# Reading a minibinder interface on a Holliday junction endonuclease

The binder covers a patch made of a short strand, its flanking loops and a neighboring helix on the Holliday junction endonuclease from Streptosporangiales. The strand and loops offer hydrogen-bonding groups and a lysine, while the helix presents glutamates at one end of the patch and nonpolar residues at the other.

Target sequence: MNAVGLDLSLTATGIAPVSGVTLTVQPGKGLRGAARLAEMREGILTITTAGGVPDVVAIEGPAYSRALGAGHHEAAGLWWQVVCALHTAGIPYAVVTPSTLKKYATGRGNATKADMRVALLQRTGLDLRDDNQVDAWWLRCAALDSVCEAPVALPKAQRDALSKVEWPKAGA

Starting minibinder, 79 residues: MEEELREAARKAEEIHERYPEDERQEALFALLEEFLEAVPPGQREEARRRGRTFIRFTYRSNTPEQILSIFRNLVNFVQ

In silico complex, binder last:
């Protein structure tokens, strides 16, 4: 299965492409507003599809309690532009909430960013210093685990978090 | 193209160590042009387009190993 993980950010999107080698996508320096949004959309979709059309994209959903930031409408705009582009292209995707991803990766829905990084290090030996890349790695891992192809073997209690995700049907 | 990929890896490491973030993009574009000499002429324009797009979006934040994945994707495209 070819899976991609996306942790969207206006300034530093984390992507785990089909190869599993995580990347950070950043806009051109000084870009703001629509120009930044358009460039980030282009970069995200380019990297997401570079290894071929994914079978599934796991994308992190918004944390609704955090919608009060100064740029939240632009962040929501980017999220929907990417999701709409995936839909239009017929690329299957699943939305994973931050708390669900944290429960999956660590066993705790309120895990810190450090806890997510430590979990990755302990399970794989990978020490990714970019929090967005860590989250993207776990998103891809969750998508693979939904079809029993995960690169790590997590306890059933952690894998049970995936039952809260509406995974797209394979081959549809 | 394994030898060219290995040389690109070495130079990408030097670029990451030597160049400040603001100058890395142009240095990586120059490395891409050197790498393209090993690409068959009929595939060079598409390989250049792909490589420049990856570099433009990723040059500031990635380790040398992650930058190298860009050139590995180009080897896979050519083959």
């Amino acid at each position: 299965m070819n899976a991609v993980g996306l942790d969207l950010s206006l300034t530093a999107t984390g992507i785990a492409p089909v190869s599993g080698v995580t990347l950070t996508v950043q806009p051109g320096k000084g870009l703001r507003g629509a120009a930044r949004l358009a460039e980030m959309r282009e970069g995200i979709l380019t990297i997401t599809t570079a290894g071929g059309v994914p079978d599934v994209v796991a994308i992190e959903g918004p944390a609704y309690s955090r919608a009060l930031g100064a740029g939240h409408h632009e962040a929501a705009g980017l999220w929907w532009q990417v999701v709409c582009a995936l839909h239009t292209a017929g690329i299957p995707y699943a939305v994973v909430t931050p708390s669900t991803l944290k429960k999956y990766a660590t066993g705790r829905g309120n895990a810190t960013k450090a806890d997510m990084r430590v979990a990755l290090l302990q399970r794989t030996g990978l020490d990714l210093r970019d929090d967005n890349q860590v989250d993207a790695w776990w998103l891809r891992c969750a998508a693979l685990d939904s079809v029993c192809e995960a690169p790590v073997a997590l306890p059933k209690a952690q894998r049970d978090a995936l039952s809260k995700v509406e995974w797209p049907k394979a081959g549809a | 193209m394994e030898e060219e990929l290995r040389e690109a890896a070495r130079k990408a490491e030097e670029i990451h160590e030597r160049y400040p973030e603001d100058e890395r993009q142009e240095a990586l574009f120059a490395l891409l042009e050197e790498f393209l000499e090993a690409v068959p002429p009929g595939q060079r324009e598409e390989a250049r387009r792909r490589g420049r797009t990856f570099i433009r979006f990723t040059y500031r934040s990635n380790t040398p190993e992650q930058i190298l994945s860009i050139f590995r994707n180009l080897v896979n495209f050519v083959q």

Every structure and binding outcome here comes from prediction, not measurement.

In the starting model, binder helix 3 lies against the target helix, and the following loop and helix 4 follow the target's strand and loops. Each round is compared with the template, the best design up to that point. Residues belong to the binder unless identified as the target's.

## Helix 3, the adjoining loop and helix 4

Round 1 combines Arg56→Asn, Arg60→Ala and Ser69→Asn, and is predicted to destabilize the complex greatly. In the template, Arg56 forms salt bridges with target Glu39 and Glu42, and Ser69 rests on target Val21. Arg60 lies along target Gln26 and Lys29 and hydrogen-bonds to the backbone of target Pro27. The variant has no reliable placement. Losing the arginines' charge and reach is a likely cause, though the three effects cannot be separated.

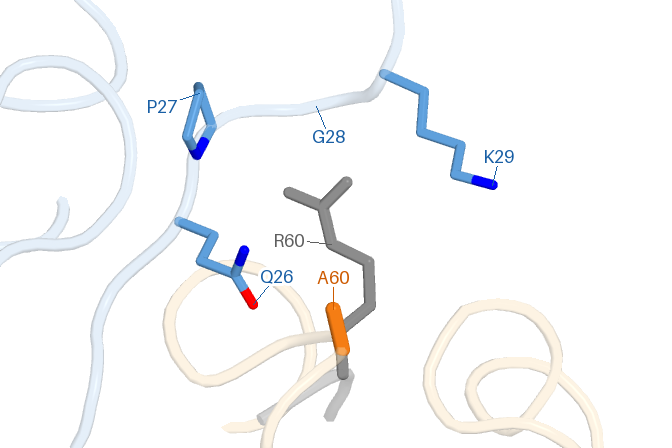
Arg60→Ala is overlaid on the template's pose, with the old side chain gray, the new one orange and target Gln26 through Lys29 blue. These views use one predicted model apiece and draw its polar contacts as dashes; some don't hold up in repeat predictions, and the text doesn't count them.

In round 2, Arg60→Pro alone is expected to reduce affinity. Proline cannot reproduce arginine's hydrogen bond to target Pro27, and its ring restricts the loop backbone. Either could matter, but the modelled pose is too uncertain to say.

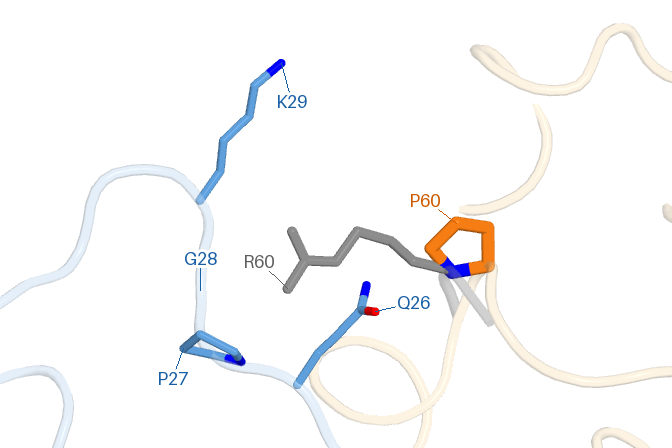
Arg60→Pro is shown beside target Gln26, Pro27, Gly28 and Lys29.

Thr58→Tyr, in round 3, is expected to hurt. Thr58 only grazes target Thr24 and Ile47, so a larger residue might seem able to add contact. The variant finds no dependable pose, however, which suggests too little room for an aromatic ring.

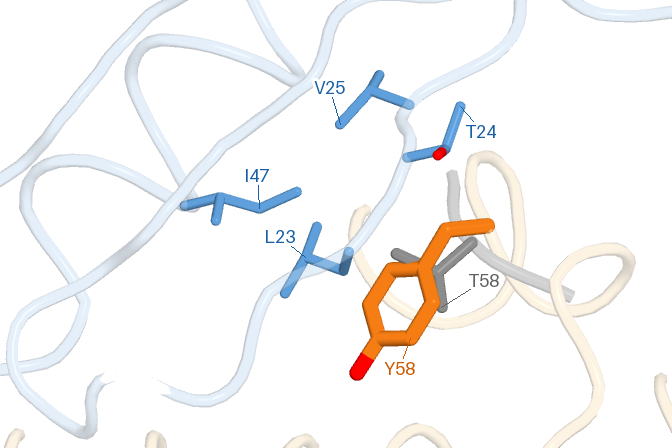
Thr58→Tyr appears with target Leu23, Thr24, Val25 and Ile47.

Round 4 introduces Gln66→Phe on helix 4 and is predicted to destabilize the complex. Gln66 hydrogen-bonds to target Gln133 and to both the backbone and side chain of target Thr22, while leaning on target Leu23. The new pose is unresolved, but a phenyl ring lacks the polar groups those bonds need.

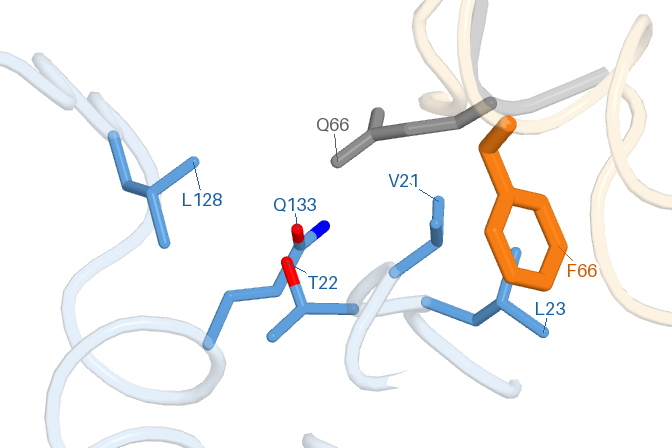
Gln66→Phe is laid onto the template's pose near target Thr22, Leu23 and Gln133.

Together, Glu21→Arg, Phe54→Gln and Gln66→His are expected to reduce affinity in round 5. Glu21 has no lasting target contact, whereas Phe54 sits against target Ile47 and Ala50. Histidine is polar but may not match the hydrogen-bond geometry of Gln66. With simultaneous changes and no trustworthy pose, no single substitution can be blamed.

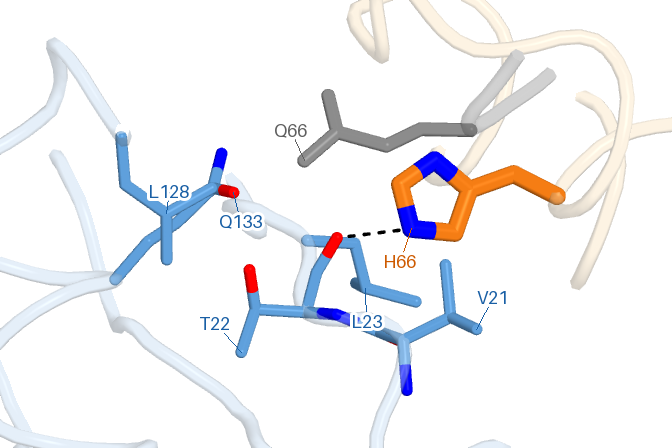
Gln66→His is drawn among target Val21, Thr22, Leu23 and Gln133.

Round 6, Phe57→Lys, is expected to hurt. Phe57 nestles between target Val25 on the strand and target Glu39, Glu42 and Gly43 on the helix, and its backbone hydrogen-bonds to that of target Gln26. Lysine could in principle pair with the glutamates, yet no clear binding mode emerges. Its flexible, charged chain probably fills this space poorly.

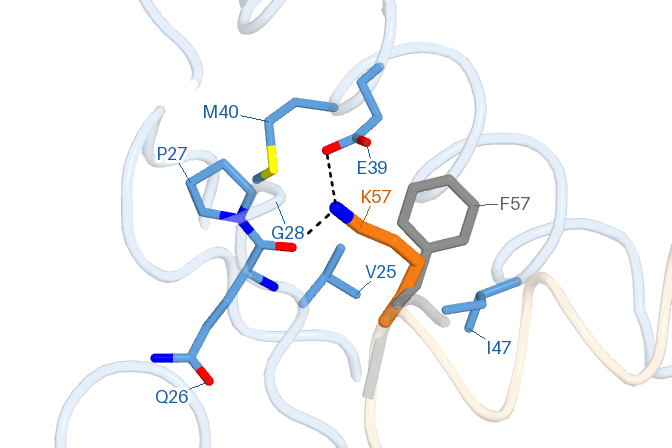
Phe57→Lys is shown with target Val25, Gln26, Glu39, Met40 and Ile47.

In round 7, Glu21→Lys, Arg56→Met and Asn62→Asp are expected to reduce affinity sharply. Glu21 makes no steady contact and Asn62 only brushes target Leu23 and Thr24, so the obvious suspect is the loss of Arg56's salt bridges to uncharged methionine. The variant cannot be placed with confidence, and the new charges at 21 and 62 may also contribute.

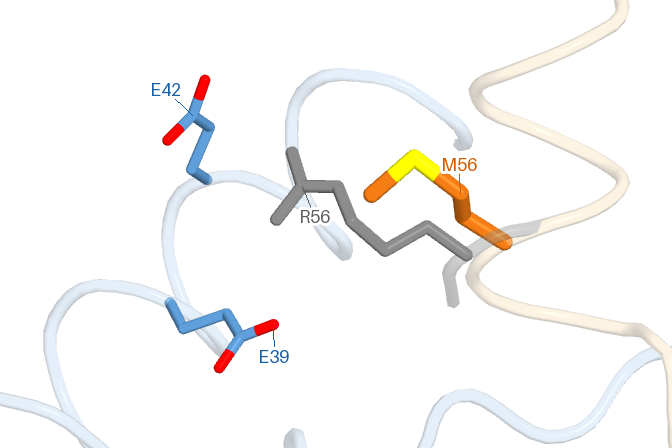
Arg56→Met appears beside target Glu39 and Glu42.

Round 8 joins Phe54→His, Arg56→Leu and Arg60→His, and is predicted to destabilize the complex severely. The position facing target Ile47 and Ala50 becomes more polar, both arginines disappear, and the pose is uncertain. Every variant lacking Arg56 fares much worse, which points to its charge, although it is never changed alone.

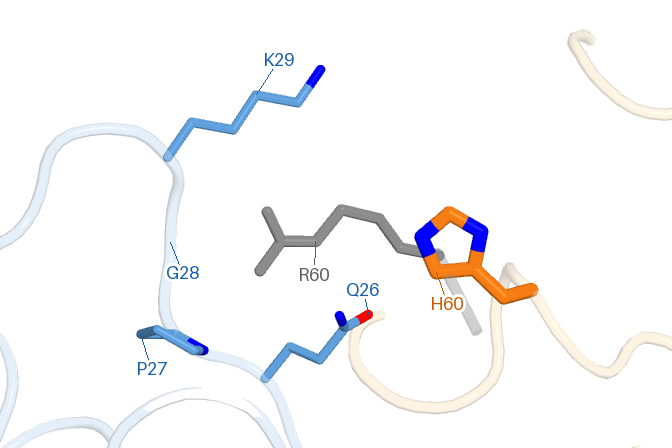
Arg60→His is drawn with the target loop from Gln26 to Lys29.

Gln66→Ile is expected to hurt in round 9. Isoleucine is smaller than the phenylalanine tried earlier, but equally unable to hydrogen-bond with target Thr22 and Gln133. Again the binder has no convincing position.

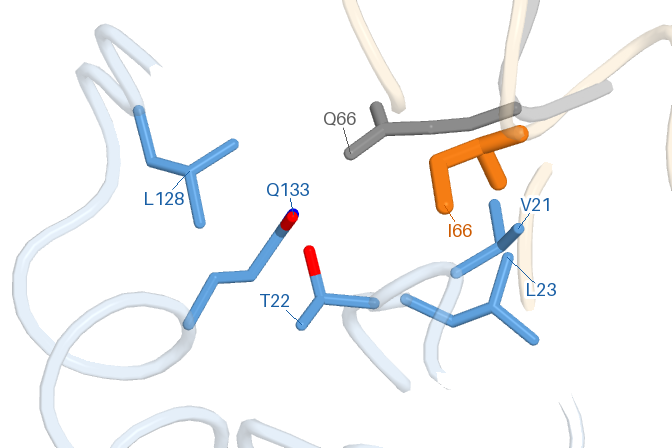
Gln66→Ile is superimposed on the template's pose beside target Thr22, Leu23 and Gln133.

Round 10 tries Gln66→Leu, which is expected to reduce affinity. Leucine is close to glutamine in size, yet its pose is also unreliable. Taken together, the variants at 66 suggest that the amide's hydrogen bonds matter more than nonpolar contact with target Leu23. The starting design remains the template.

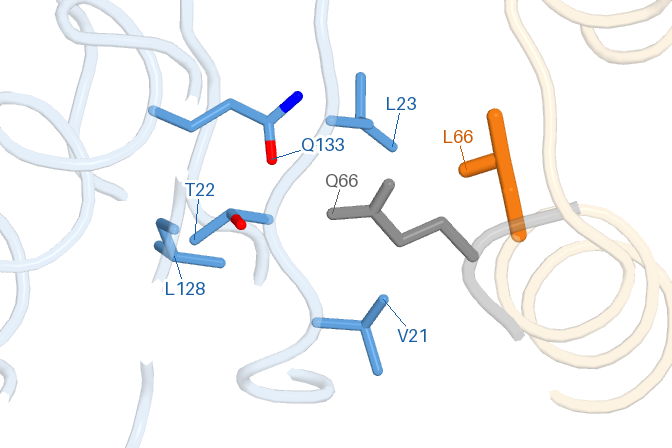
Gln66→Leu is shown near target Val21, Thr22, Leu23 and Gln133.

## The loop over the target strand

In round 11, Ser61→Gly is predicted to stabilize the complex greatly. Serine touches target Thr24 and hydrogen-bonds to target Gln26, while glycine makes only faint contact there and with target Gln133. The gains appear elsewhere: Arg60 now hydrogen-bonds to target Gln26, Asn62 settles on target Thr24, and Phe54 reaches target Leu23. Glycine has no side chain and adopts backbone angles that strain other residues, so it plausibly lets the whole loop seat better. This variant becomes the template.

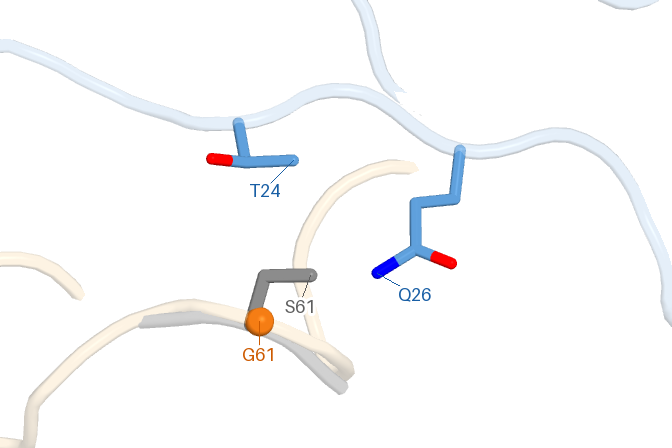
Ser61→Gly appears with target Thr24 and Gln26.

## The target helix and the surrounding rim

Round 12, Thr53→Lys, is expected to enhance affinity. In the current template, threonine hardly reaches target Thr46. The longer lysine lies against target Thr46 and Glu42 and forms a salt bridge with the latter, probably complementing the acidic patch that Arg56 already uses. Phe57 trades contact with target Val25 for target Thr46, and Asn73 gains a hydrogen bond to the backbone of target Ala50. Lys53 is carried forward.

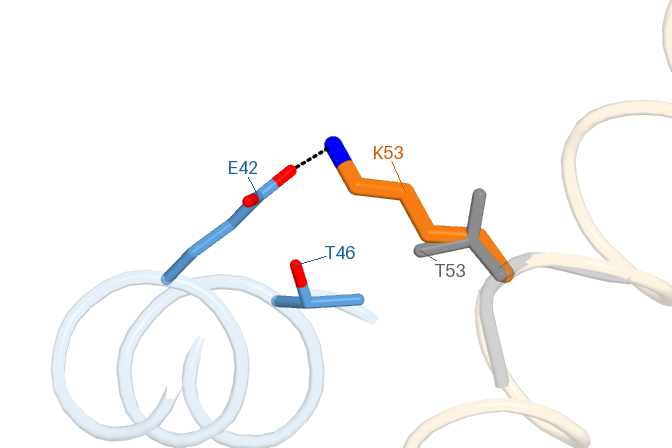
Thr53→Lys is drawn beside target Glu42 and Thr46.

Ala27→Pro, in round 13, leaves predicted affinity essentially unchanged. Neither residue at this helix 2 position contacts the target steadily. Proline often disrupts helices, and the contacts do not explain why it is tolerated here. The template keeps alanine.

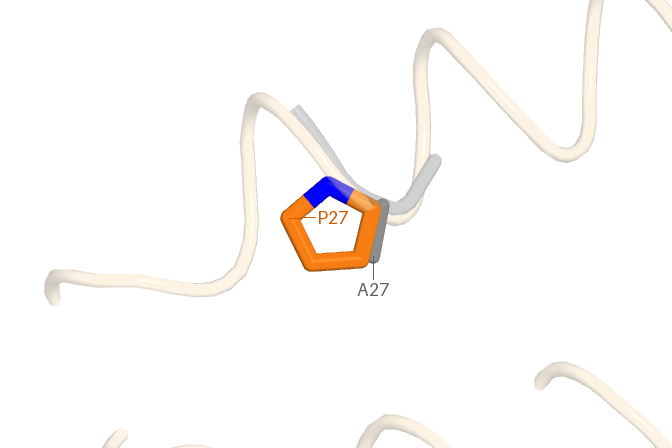
Ala27→Pro is shown with no target residue near enough to draw.

Round 14 combines Asp22→Asn, Lys53→Tyr and Ser69→Leu, and is expected to hurt badly. It removes the charges that pair Asp22 with target Lys29 and Lys53 with target Glu42, and adds bulk where Ser69 now meets target Leu23. Any of these could contribute, and no credible pose distinguishes them.

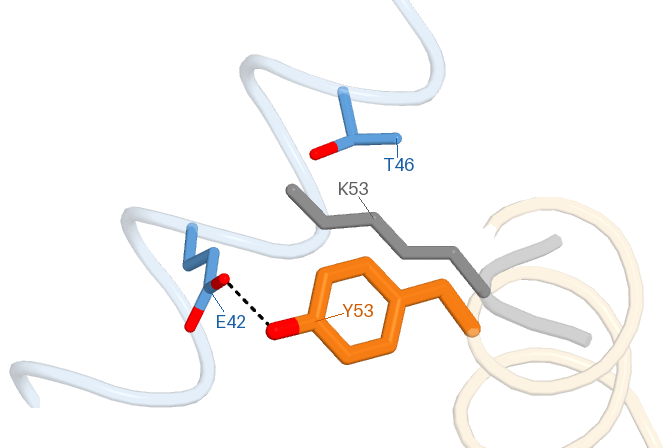
Lys53→Tyr appears next to target Glu42 and Thr46.

In round 15, Phe57→Asp is predicted to destabilize the complex strongly. The ring lying against target Glu39, Glu42, Gly43 and Thr46 gives way to a short acid, and the placement becomes uncertain. Charge repulsion may add to the damage, but since lysine also fares poorly here, loss of ring packing is the likely common cause.

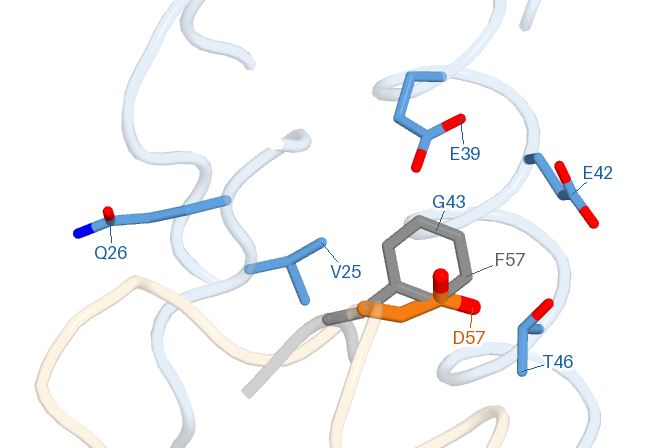
Phe57→Asp is overlaid on the template's pose among target Glu39, Glu42, Gly43 and Thr46.

Ala12→Leu, Gln43→Met and Phe54→Gln are together expected to help in round 16. Positions 12 and 43 have no steady target contact before or after, so any effect may act through the binder's fold. Gln54 keeps contact with target Ile47 and Ala50 but not target Leu23. Gln66 and Ser69 gain contact with target Val21, while Ser69 leaves target Leu23, Phe57 leaves target Thr46, and Asn73 loses its hydrogen bond to target Ala50. These exchanges do not clearly explain the gain, and Gln54 also appears in the unfavorable round 5, so no substitution earns individual credit. All three enter the template.

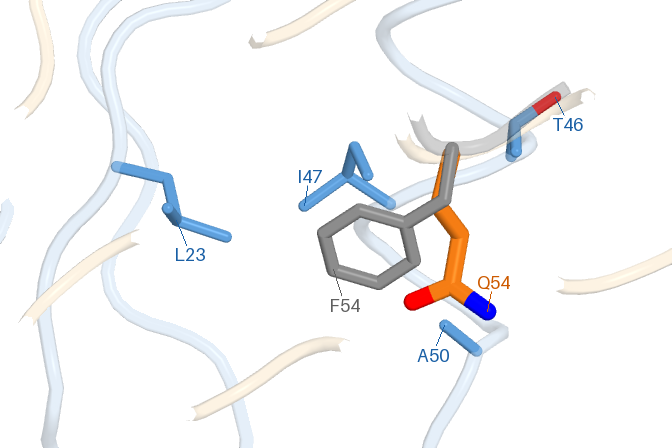
Phe54→Gln is shown with target Leu23, Thr46, Ile47 and Ala50.

Round 17, Asp22→Glu, is expected to make little difference. Glutamate still touches target Lys29, but the salt bridge is lost, as is a hydrogen bond from the Gly61 backbone to target Thr24. The contacts alone do not explain why this costs so little. Asp22 stays.

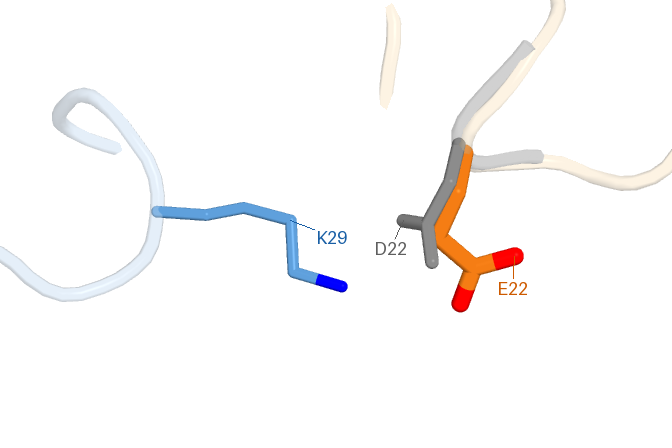
Asp22→Glu is drawn beside target Lys29.

## The interface as a whole

The best design is the round 16 variant, carrying Ala12→Leu, Gln43→Met, Thr53→Lys, Phe54→Gln and Ser61→Gly. Its interface is modelled with confidence, and its complex is predicted to be far more stable than the starting one.

Best sequence: MEEELREAARKLEEIHERYPEDERQEALFALLEEFLEAVPPGMREEARRRGRKQIRFTYRGNTPEQILSIFRNLVNFVQ

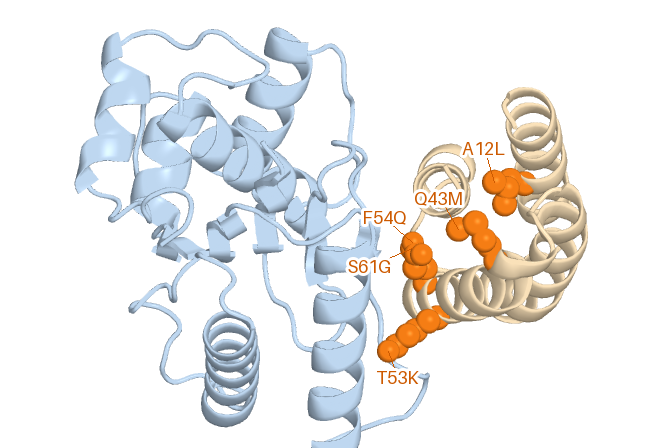
The whole complex shows the target in pale blue and the binder in pale orange, with side chains that differ from the start as orange spheres.

Along the target helix, the predictions favor long, positive side chains at 53 and 56 facing the glutamates, with phenylalanine at 57 beside them. Position 58 does better with compact threonine than with tyrosine, while either phenylalanine or glutamine at 54 can cover target Ile47 and Ala50. Along the target strand and loops, they favor arginine at 60, glycine at 61 with Asn62 lying against the strand, and a glutamine amide at 66 for target Thr22 and Gln133. Position 22 accepts either acidic residue.

The predictions argue against a charge at 57, proline at 60, nonpolar side chains at 66, and combinations that strip positive charge from the binder face opposite the target's glutamates.